# A minibinder against L-threonylcarbamoyladenylate synthase

The binder covered a surface made of a helix near the target's C-terminus and the neighbouring strands and loops, where exposed hydrophobic side chains lay among basic ones. The target was L-threonylcarbamoyladenylate synthase from an Acidobacteriota bacterium.

Target sequence: MTIELTVDADAPAESAVAEIASGIGRGQVVVCPTETLYALVADAANAAAVERVCAIKGRGGDQPLPLMAADVTQVEATLGPMGGVGASLAAAFWPGPLTLVVRATGRVDPRCRAADGSVAVRVAGHAVARAIAREVGGLVTSTSANRSGGGGVARVTDINGQVRGMVDLIVNSGTLAGGAPSTIVDVRGGMPKLVREGAIAWSHVLRSVT

Starting binder, 72 residues in three helices: MKTREQQHDERFEAVLARFAREQAALYRRAGITDPDDEAGGAEVAREPVLLELLPEAMRLLREAKEARRRAQ

Modelled complex:
């Protein structure tokens, strides 16, 4: 049975955040708002919860689940320090709709790691998402709240019925901005490489590090 | 007459326009239609034509920035 909880987008109640995070810590899979679209959130350290996210997505390929953190400190505690271009882009665009592909030096569930060892991570711009990640105390998944190949959703009423039936909780913070998803940039080398141009223009990324 | 900064900015925009066209063609050739296909996007990002354009774009940005600084 899936529960829906309305949470203020700008000033989430501490008791609600604590309850949501406690559920995530117990292995729940939760639909949470981000600055663009609703995401499937599970504790990235909980293998059973991560497996549930993959099952919800109907994962048909080798696409690793992207991760979300409350801040750079959480990112680096799990994935190792960022330097160079990665540090510069994090400083310029986080919190915000930029996902960085980094070399992970810490342990990460295989379903959140690409075949080449890389991990996709962001510090989301949405206050609810950051508050939840902070209270969980570690990285969480942040994949779109749809089945693979489905469109992103900006309203909880648009969540696919199968997805709705498979999650434990829906955090409703109203209608999100929608539009383009996060921009994804690979920062493992000396120069940024564009994986996906989304909410942040590629020219803006390049200007910020030049 | 165009300033040195304007000349470098125009060349930067031309390089980015080519980058966008090459990337779109690579996506089509690879059959990538799902915006969540991050593995496919990562493979395209490593294509030689894009890797060759990137240093040129960044060089032009540095030169435009330098030209602006000297003009101040």
């Amino acid at each position: 049975m899936t529960i829906e909880l309305t949470v203020d987008a700008d000033a989430p109640a501490e008791s609600a955040v604590a309850e949501i995070a406690s559920g995530i810590g117990r292995g729940q899979v939760v639909v949470c708002p981000t600055e663009t679209l609703y995401a499937l959130v599970a504790d990235a350290a909980n293998a059973a919860a991560v497996e549930r996210v993959c099952a919800i997505k109907g994962r048909g390929g080798d696409q690793p689940l992207p991760l979300m953190a409350a801040d750079v400190t959480q990112v680096e505690a799990t994935l190792g320090p960022m330097g160079g271009v990665g540090a510069s882009l994090a400083a310029a665009f986080w919190p915000g709709p930029l996902t960085l592909v980094v070399r992970a030096t810490g342990r990460v569930d295989p379903r959140c790691r690409a075949a080449d060892g890389s991990v996709a991570v962001r510090v989301a711009g949405h206050a609810v998402a950051r508050a939840i990640a902070r209270e969980v105390g570690g990285l969480v998944t942040s994949t779109s709240a749809n089945r693979s190949g489905g469109g992103g959703v900006a309203r909880v009423t648009d969540i696919n019925g199968q997805v709705r039936g498979m999650v434990d909780l829906i955090v409703n913070s109203g209608t999100l901005a929608g539009g383009a998803p996060s921009t994804i940039v690979d920062v493992r080398g000396g120069m940024p490489k564009l994986v996906r141009e989304g909410a942040i223009a590629w020219s803006h990324v390049l200007r910020s590090v030049t | 007459m165009k300033t040195r900064e304007q000349q470098h900015d125009e060349r930067f925009e031309a390089v980015l326009a080519r980058f966008a066209r090459e990337q779109a063609a690579l996506y089509r050739r690879a059959g990538i239609t799902d915006p969540d296909d991050e593995a496919g996007g990562a493979e395209v990002a490593r294509e030689p034509v894009l890797l060759e354009l990137l240093p040129e774009a960044m060089r032009l940005l540095r030169e435009a920035k330098e030209a602006r600084r000297r003009a101040q």

All structures and binding outcomes here were computed, never measured. Each mutant was made from the incumbent, the best design so far, and its substitutions were kept only if it was predicted to bind better.

## 1. Glu13, Leu16 and Arg62

Methionine in place of Glu13, histidine in place of Leu16 and methionine in place of Arg62 left predicted affinity far lower. The original residues had formed a salt bridge with target Arg207 and packed against Ser203 and Thr210, respectively. The mutant had no reliable pose, and no single substitution could be blamed.

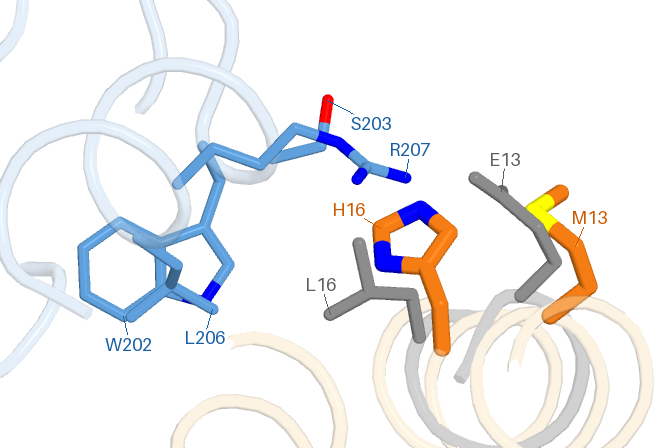
Binder His16 and Met13, overlaid on the earlier pose near Trp202, Ser203, Leu206 and Arg207, with old side chains gray, new ones orange and target residues blue. In every panel, a dashed line is a polar contact in that particular model; only those that persist from model to model count as bonds in the text.

## 2. Arg62

With tyrosine in place of Arg62, recognition of the target was predicted to deteriorate. Arginine had rested against target Thr210 from helix 3, whereas tyrosine only grazed it. The rigid ring probably adapted less well than a flexible chain.

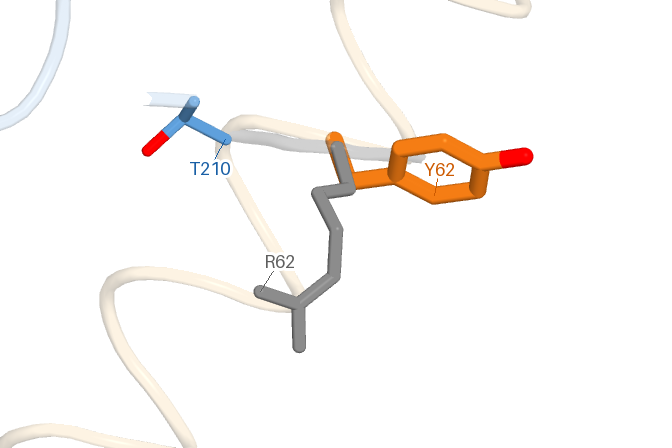
Tyrosine in place of binder Arg62, near target Thr210.

## 3. Gly41

With isoleucine in place of Gly41, the modelled grip was about the same. Isoleucine added packing between helix 2 and target Val195, and binder Leu16 reached target Trp202, but binder Glu38 left target Ile184. These changes may have cancelled.

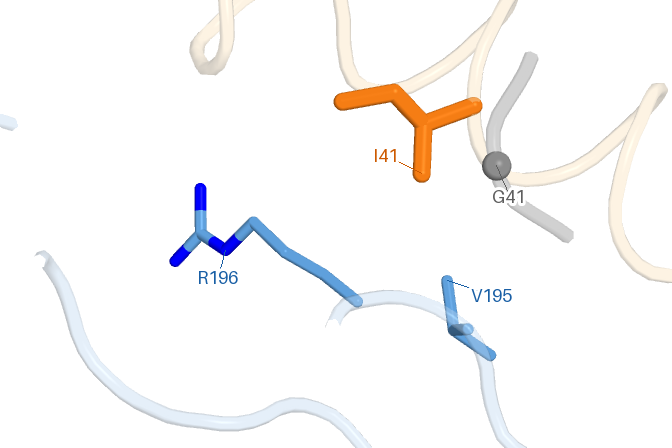
Isoleucine in place of binder Gly41, near target Val195 and Arg196.

## 4. Asp9, Leu16 and Phe19

Compared with the incumbent, the binder carrying glutamine in place of both Asp9 and Leu16, and leucine in place of Phe19, showed a large loss of predicted affinity. No dependable pose emerged. Removing nonpolar bulk from helix 1 may have mattered, since Leu16 had packed against target Ser203, and Phe19 against target Leu194 and Trp202.

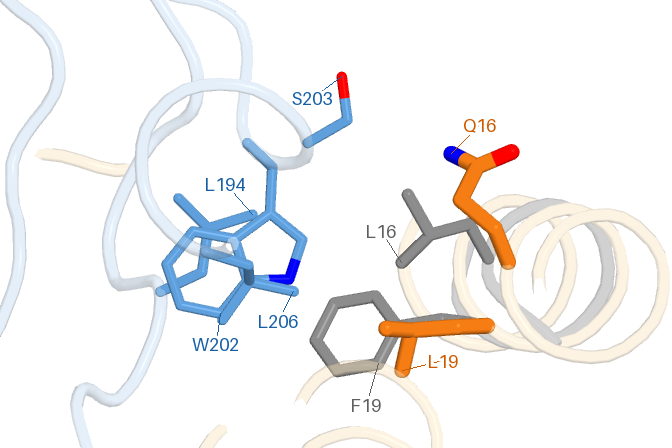
Binder Gln16 and Leu19, overlaid on the earlier pose near target Leu194, Trp202, Ser203 and Leu206.

## 5. Phe19, Leu54 and Lys65

Threonine in place of both Phe19 and Leu54, with aspartate in place of Lys65, left computed affinity much lower. The binder could not be placed with confidence. It had given up two hydrophobic side chains, including the leucine against target Met191 and Leu206, and the lysine that hydrogen-bonded to the backbone of target Thr210.

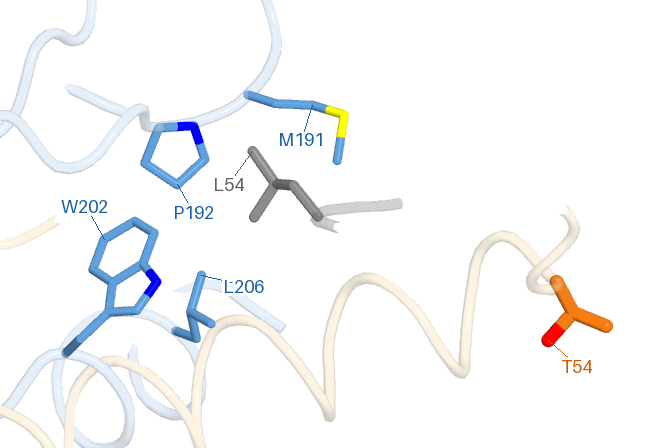
Binder Thr54, overlaid on the earlier pose near target Met191, Pro192, Trp202 and Leu206.

## 6. Asp37, Ala45 and Leu61

Given glutamate in place of Asp37, leucine in place of Ala45 and phenylalanine in place of Leu61, recognition was expected to deteriorate sharply. Leu61 had nestled against target Leu206, Arg207 and Thr210, while the other two only brushed the target. All three grew, so crowding was possible, but the pose was too uncertain to tell.

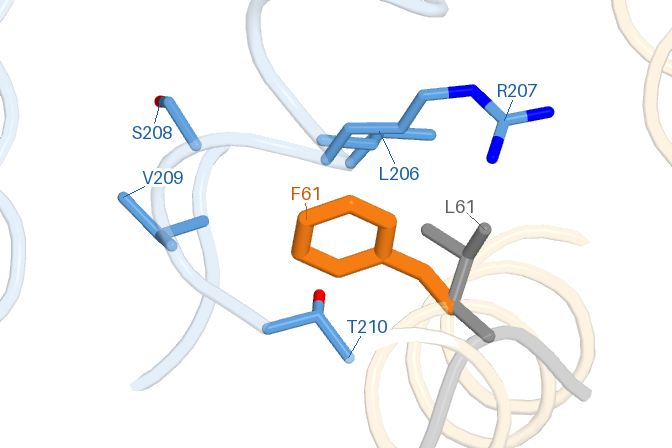
Binder Phe61, overlaid on the earlier pose near target Leu206 through Thr210.

## 7. Leu16

With glutamine in place of Leu16, the predicted grip was far worse. Glutamine lay against target Trp202 instead of Ser203, and binder Phe12 and Glu13 both lost target Arg207. The polar amide apparently unsettled this stretch of helix 1, and could have accounted for much of mutant 4's loss.

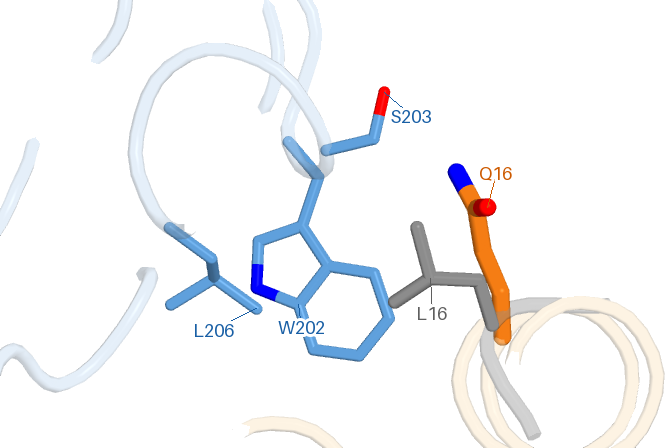
Glutamine in place of binder Leu16, near target Trp202, Ser203 and Leu206.

## 8. Asp9

Relative to the incumbent, the binder carrying glutamate in place of Asp9 showed a gain in predicted affinity. Aspartate had scarcely reached target Arg207, whereas glutamate formed a salt bridge with it. The extra methylene presumably brought the same charge within range. This mutant became the incumbent.

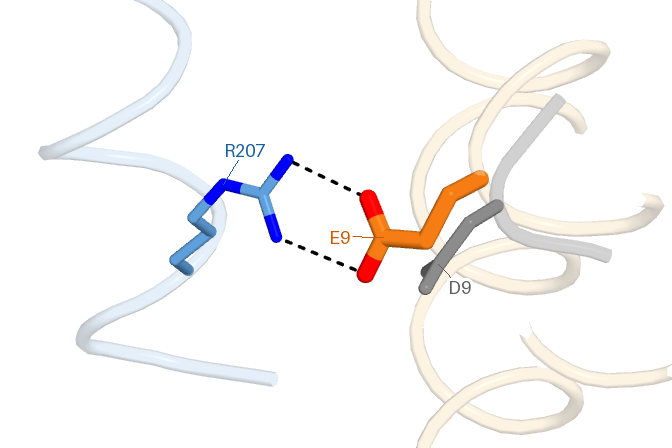
Glutamate in place of binder Asp9, near target Arg207.

## 9. Gln23

Isoleucine in place of Gln23 left modelled affinity far lower. Both side chains, on helix 1, only skimmed target Leu194, so the contacts did not explain the loss.

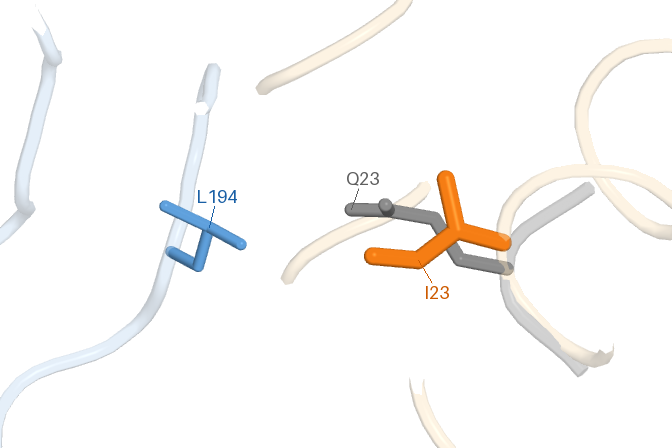
Isoleucine in place of binder Gln23, near target Leu194.

## 10. Leu16

With valine in place of Leu16, recognition was predicted to deteriorate. Valine still packed against target Ser203, and the backbone of binder Pro35 gained a hydrogen bond to target Arg196. Being shorter and less suited to helices, valine may have fitted less snugly.

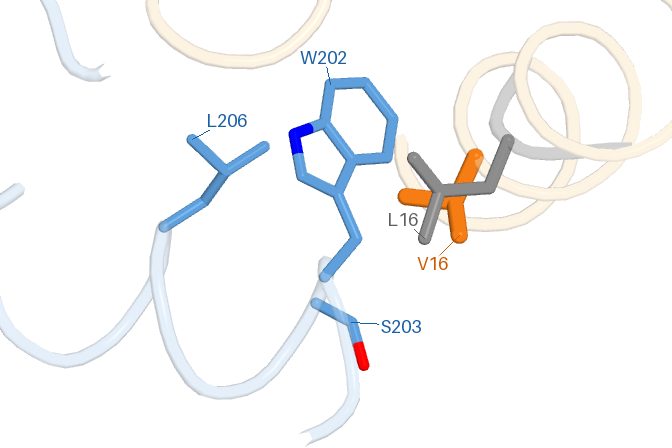
Valine in place of binder Leu16, near target Trp202, Ser203 and Leu206.

## 11. Asp36, Glu38 and Ala42

With glutamate in place of Asp36 and tryptophan in place of both Glu38 and Ala42, the binder was predicted to grip better. In the binder's loop, Glu36 exchanged aspartate's salt bridge to target Arg196 for bridges to Lys57 and Arg59, and hydrogen-bonded to Thr143 and Ser144.

On helix 2, Trp38 also gave up a bridge to target Arg196, but spread across a largely nonpolar patch including Pro64, Val101, Ala114, Ala120 and Ile184, and hydrogen-bonded to the Pro64 backbone. Trp42 covered target Asp186, Arg188 and Val195. The broader interface probably helped, though the credit could not be divided. All three substitutions entered the incumbent.

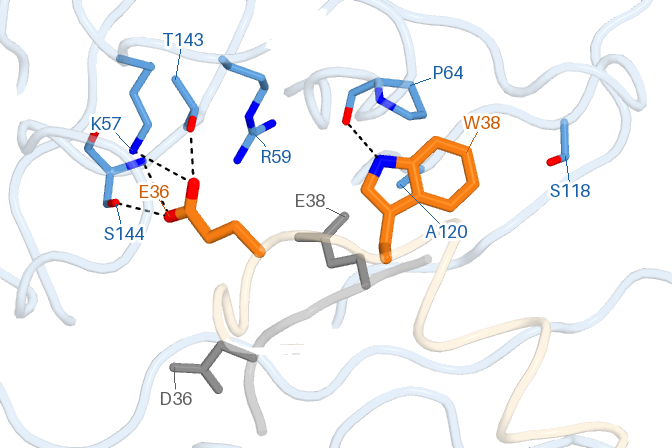
Binder Trp38 and Glu36, near target Lys57, Arg59, Pro64, Ser118, Ala120, Thr143 and Ser144.

## 12. Pro55

Against the incumbent, the binder carrying arginine in place of Pro55 showed essentially no change in computed affinity. Either residue packed against target Met191 from helix 3, arginine presumably through its aliphatic stem. Binder Glu36 loosened from target Ser144 without evident net cost.

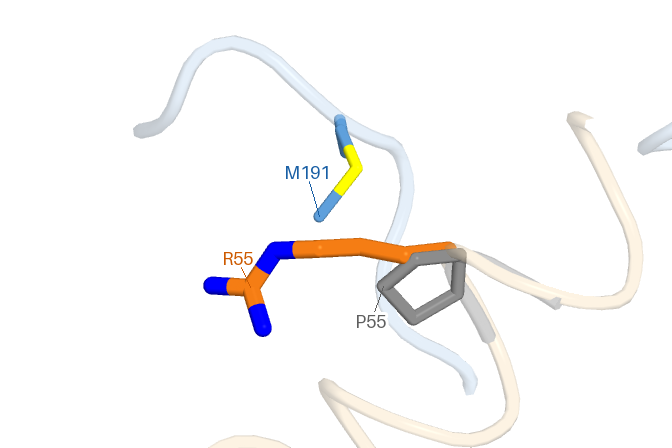
Arginine in place of binder Pro55, near target Met191.

## 13. Ala39, Leu51 and Met58

Serine in place of Ala39, phenylalanine in place of Leu51 and threonine in place of Met58 left predicted affinity far lower. The first two kept their contacts with target Pro64 and Lys193, respectively. Short, polar threonine lost methionine's packing against target Met191 and Leu206, making it the likeliest cause, though it was not tested alone.

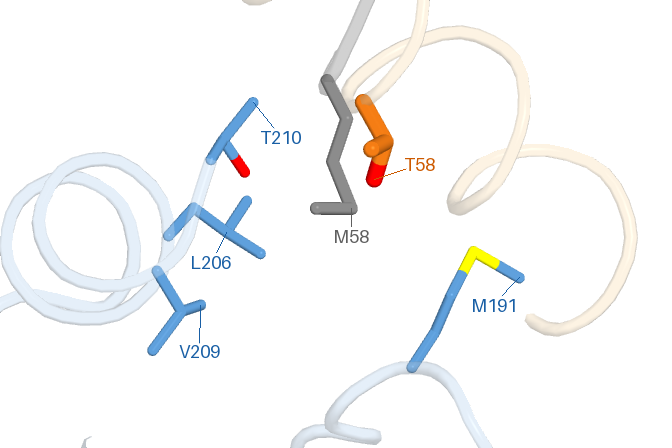
Threonine in place of binder Met58, near target Met191, Leu206, Val209 and Thr210.

## 14. Leu16

Given phenylalanine in place of Leu16, recognition was expected to deteriorate greatly. The ring met target Trp202 and Leu206 rather than Ser203, while binder Phe19 lost Trp202 and binder Lys65 lost a hydrogen bond to the target's Arg207 backbone. The added bulk seemed to displace useful contacts.

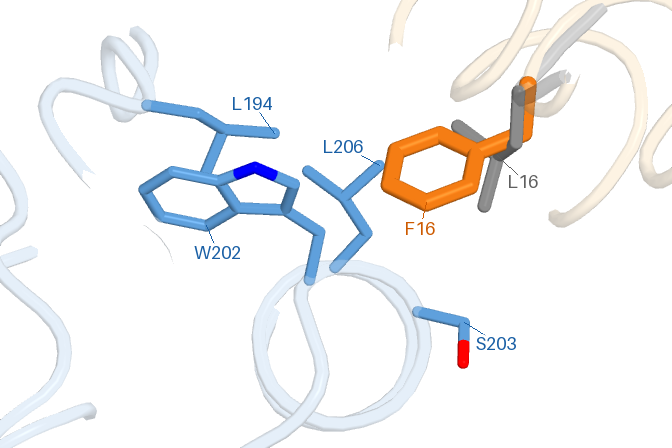
Phenylalanine in place of binder Leu16, near target Leu194, Trp202, Ser203 and Leu206.

## 15. Ala20

With histidine in place of Ala20, the computed grip was about the same. Alanine had made no lasting contact, whereas histidine reached target Trp202 from helix 1. The position evidently had room for a ring but gained little from it.

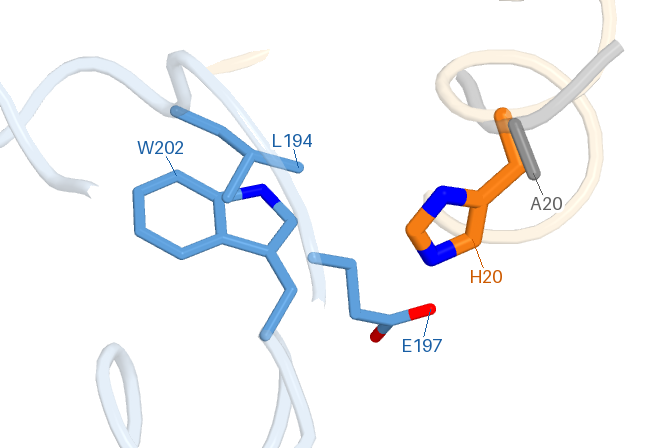
Histidine in place of binder Ala20, near target Leu194, Glu197 and Trp202.

## 16. Leu16

Compared with the incumbent, the binder carrying tyrosine in place of Leu16 showed a large loss of predicted affinity. Tyrosine kept target Ser203, reached Trp202 and hydrogen-bonded to Glu197, yet binder Lys65 again lost its bond to target Arg207. As with phenylalanine, the ring was probably too bulky.

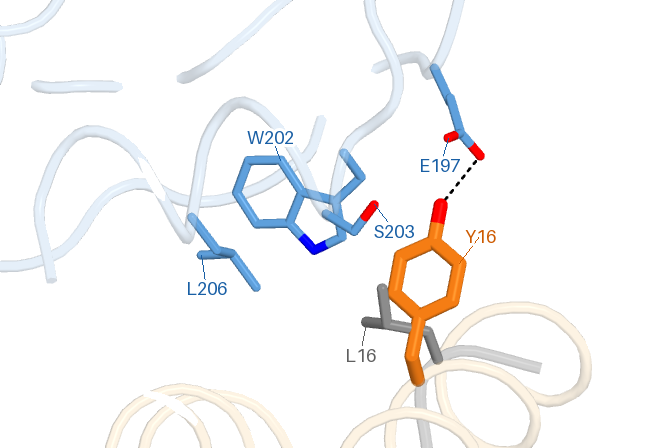
Tyrosine in place of binder Leu16, near target Glu197, Trp202, Ser203 and Leu206.

## 17. Trp42

Valine in place of Trp42 left predicted affinity higher. Valine packed against target Val101, abandoning Asp186, Arg188 and Val195. Binder Arg46 gained a salt bridge to target Asp116, although Trp38 lost target Ile184, and binder Glu43 and Arg46 came near like charges. A compact side chain perhaps suited this charged neighbourhood better, and mutant 11's gain had probably owed more to its other substitutions. Valine was kept.

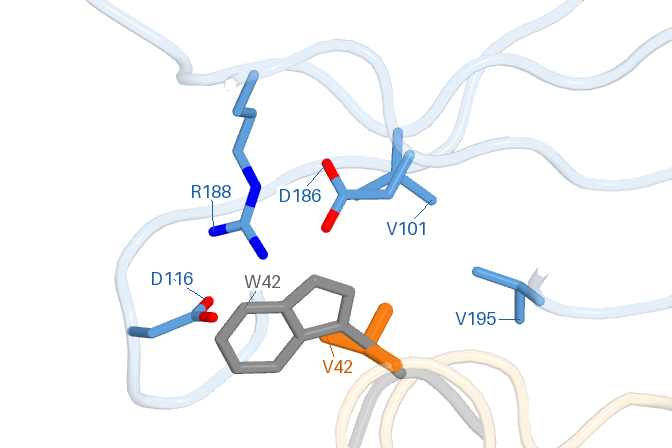
Valine in place of binder Trp42, near target Val101, Asp116, Asp186, Arg188 and Val195.

## What the target wanted

Mutant 17 was the best design overall, carrying Glu9, Glu36, Trp38 and Val42. It had a confidently modelled interface and was predicted to bind far better than the start.

Final binder: MKTREQQHEERFEAVLARFAREQAALYRRAGITDPEDWAGGVEVAREPVLLELLPEAMRLLREAKEARRRAQ

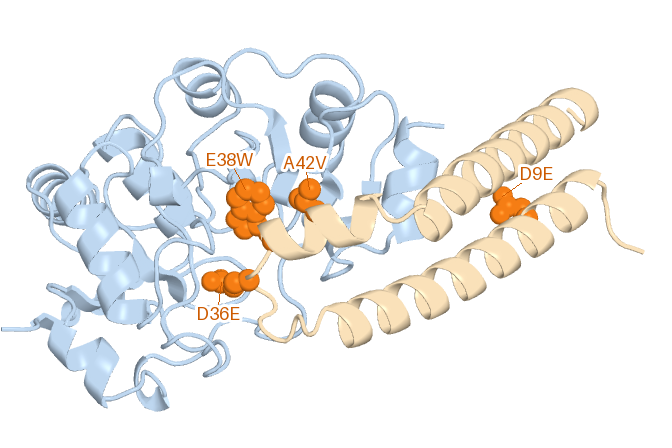
The final complex, with the target pale blue, the binder pale orange and side chains differing from the start as orange spheres.

On helix 1, the predictions favored glutamate at binder position 9, joining Glu13 at target Arg207, and leucine at 16, flanked by Phe12 and Phe19. Gln23 and Tyr27 hydrogen-bonded to the backbone of target Leu194 and Val195. In the loop and helix 2, they favored the pairing of Glu36, near target Lys57, with Trp38 on the nonpolar patch, and valine over tryptophan at 42. On helix 3, hydrophobic Leu54, Met58 and Leu61 covered target Met191 and Leu206, though none was varied alone.

The predictions argued against polar, shorter or aromatic replacements for binder Leu16, isoleucine at 23 and tyrosine at 62. The larger side chains tried at 20, 41 and 55 brought no predicted benefit.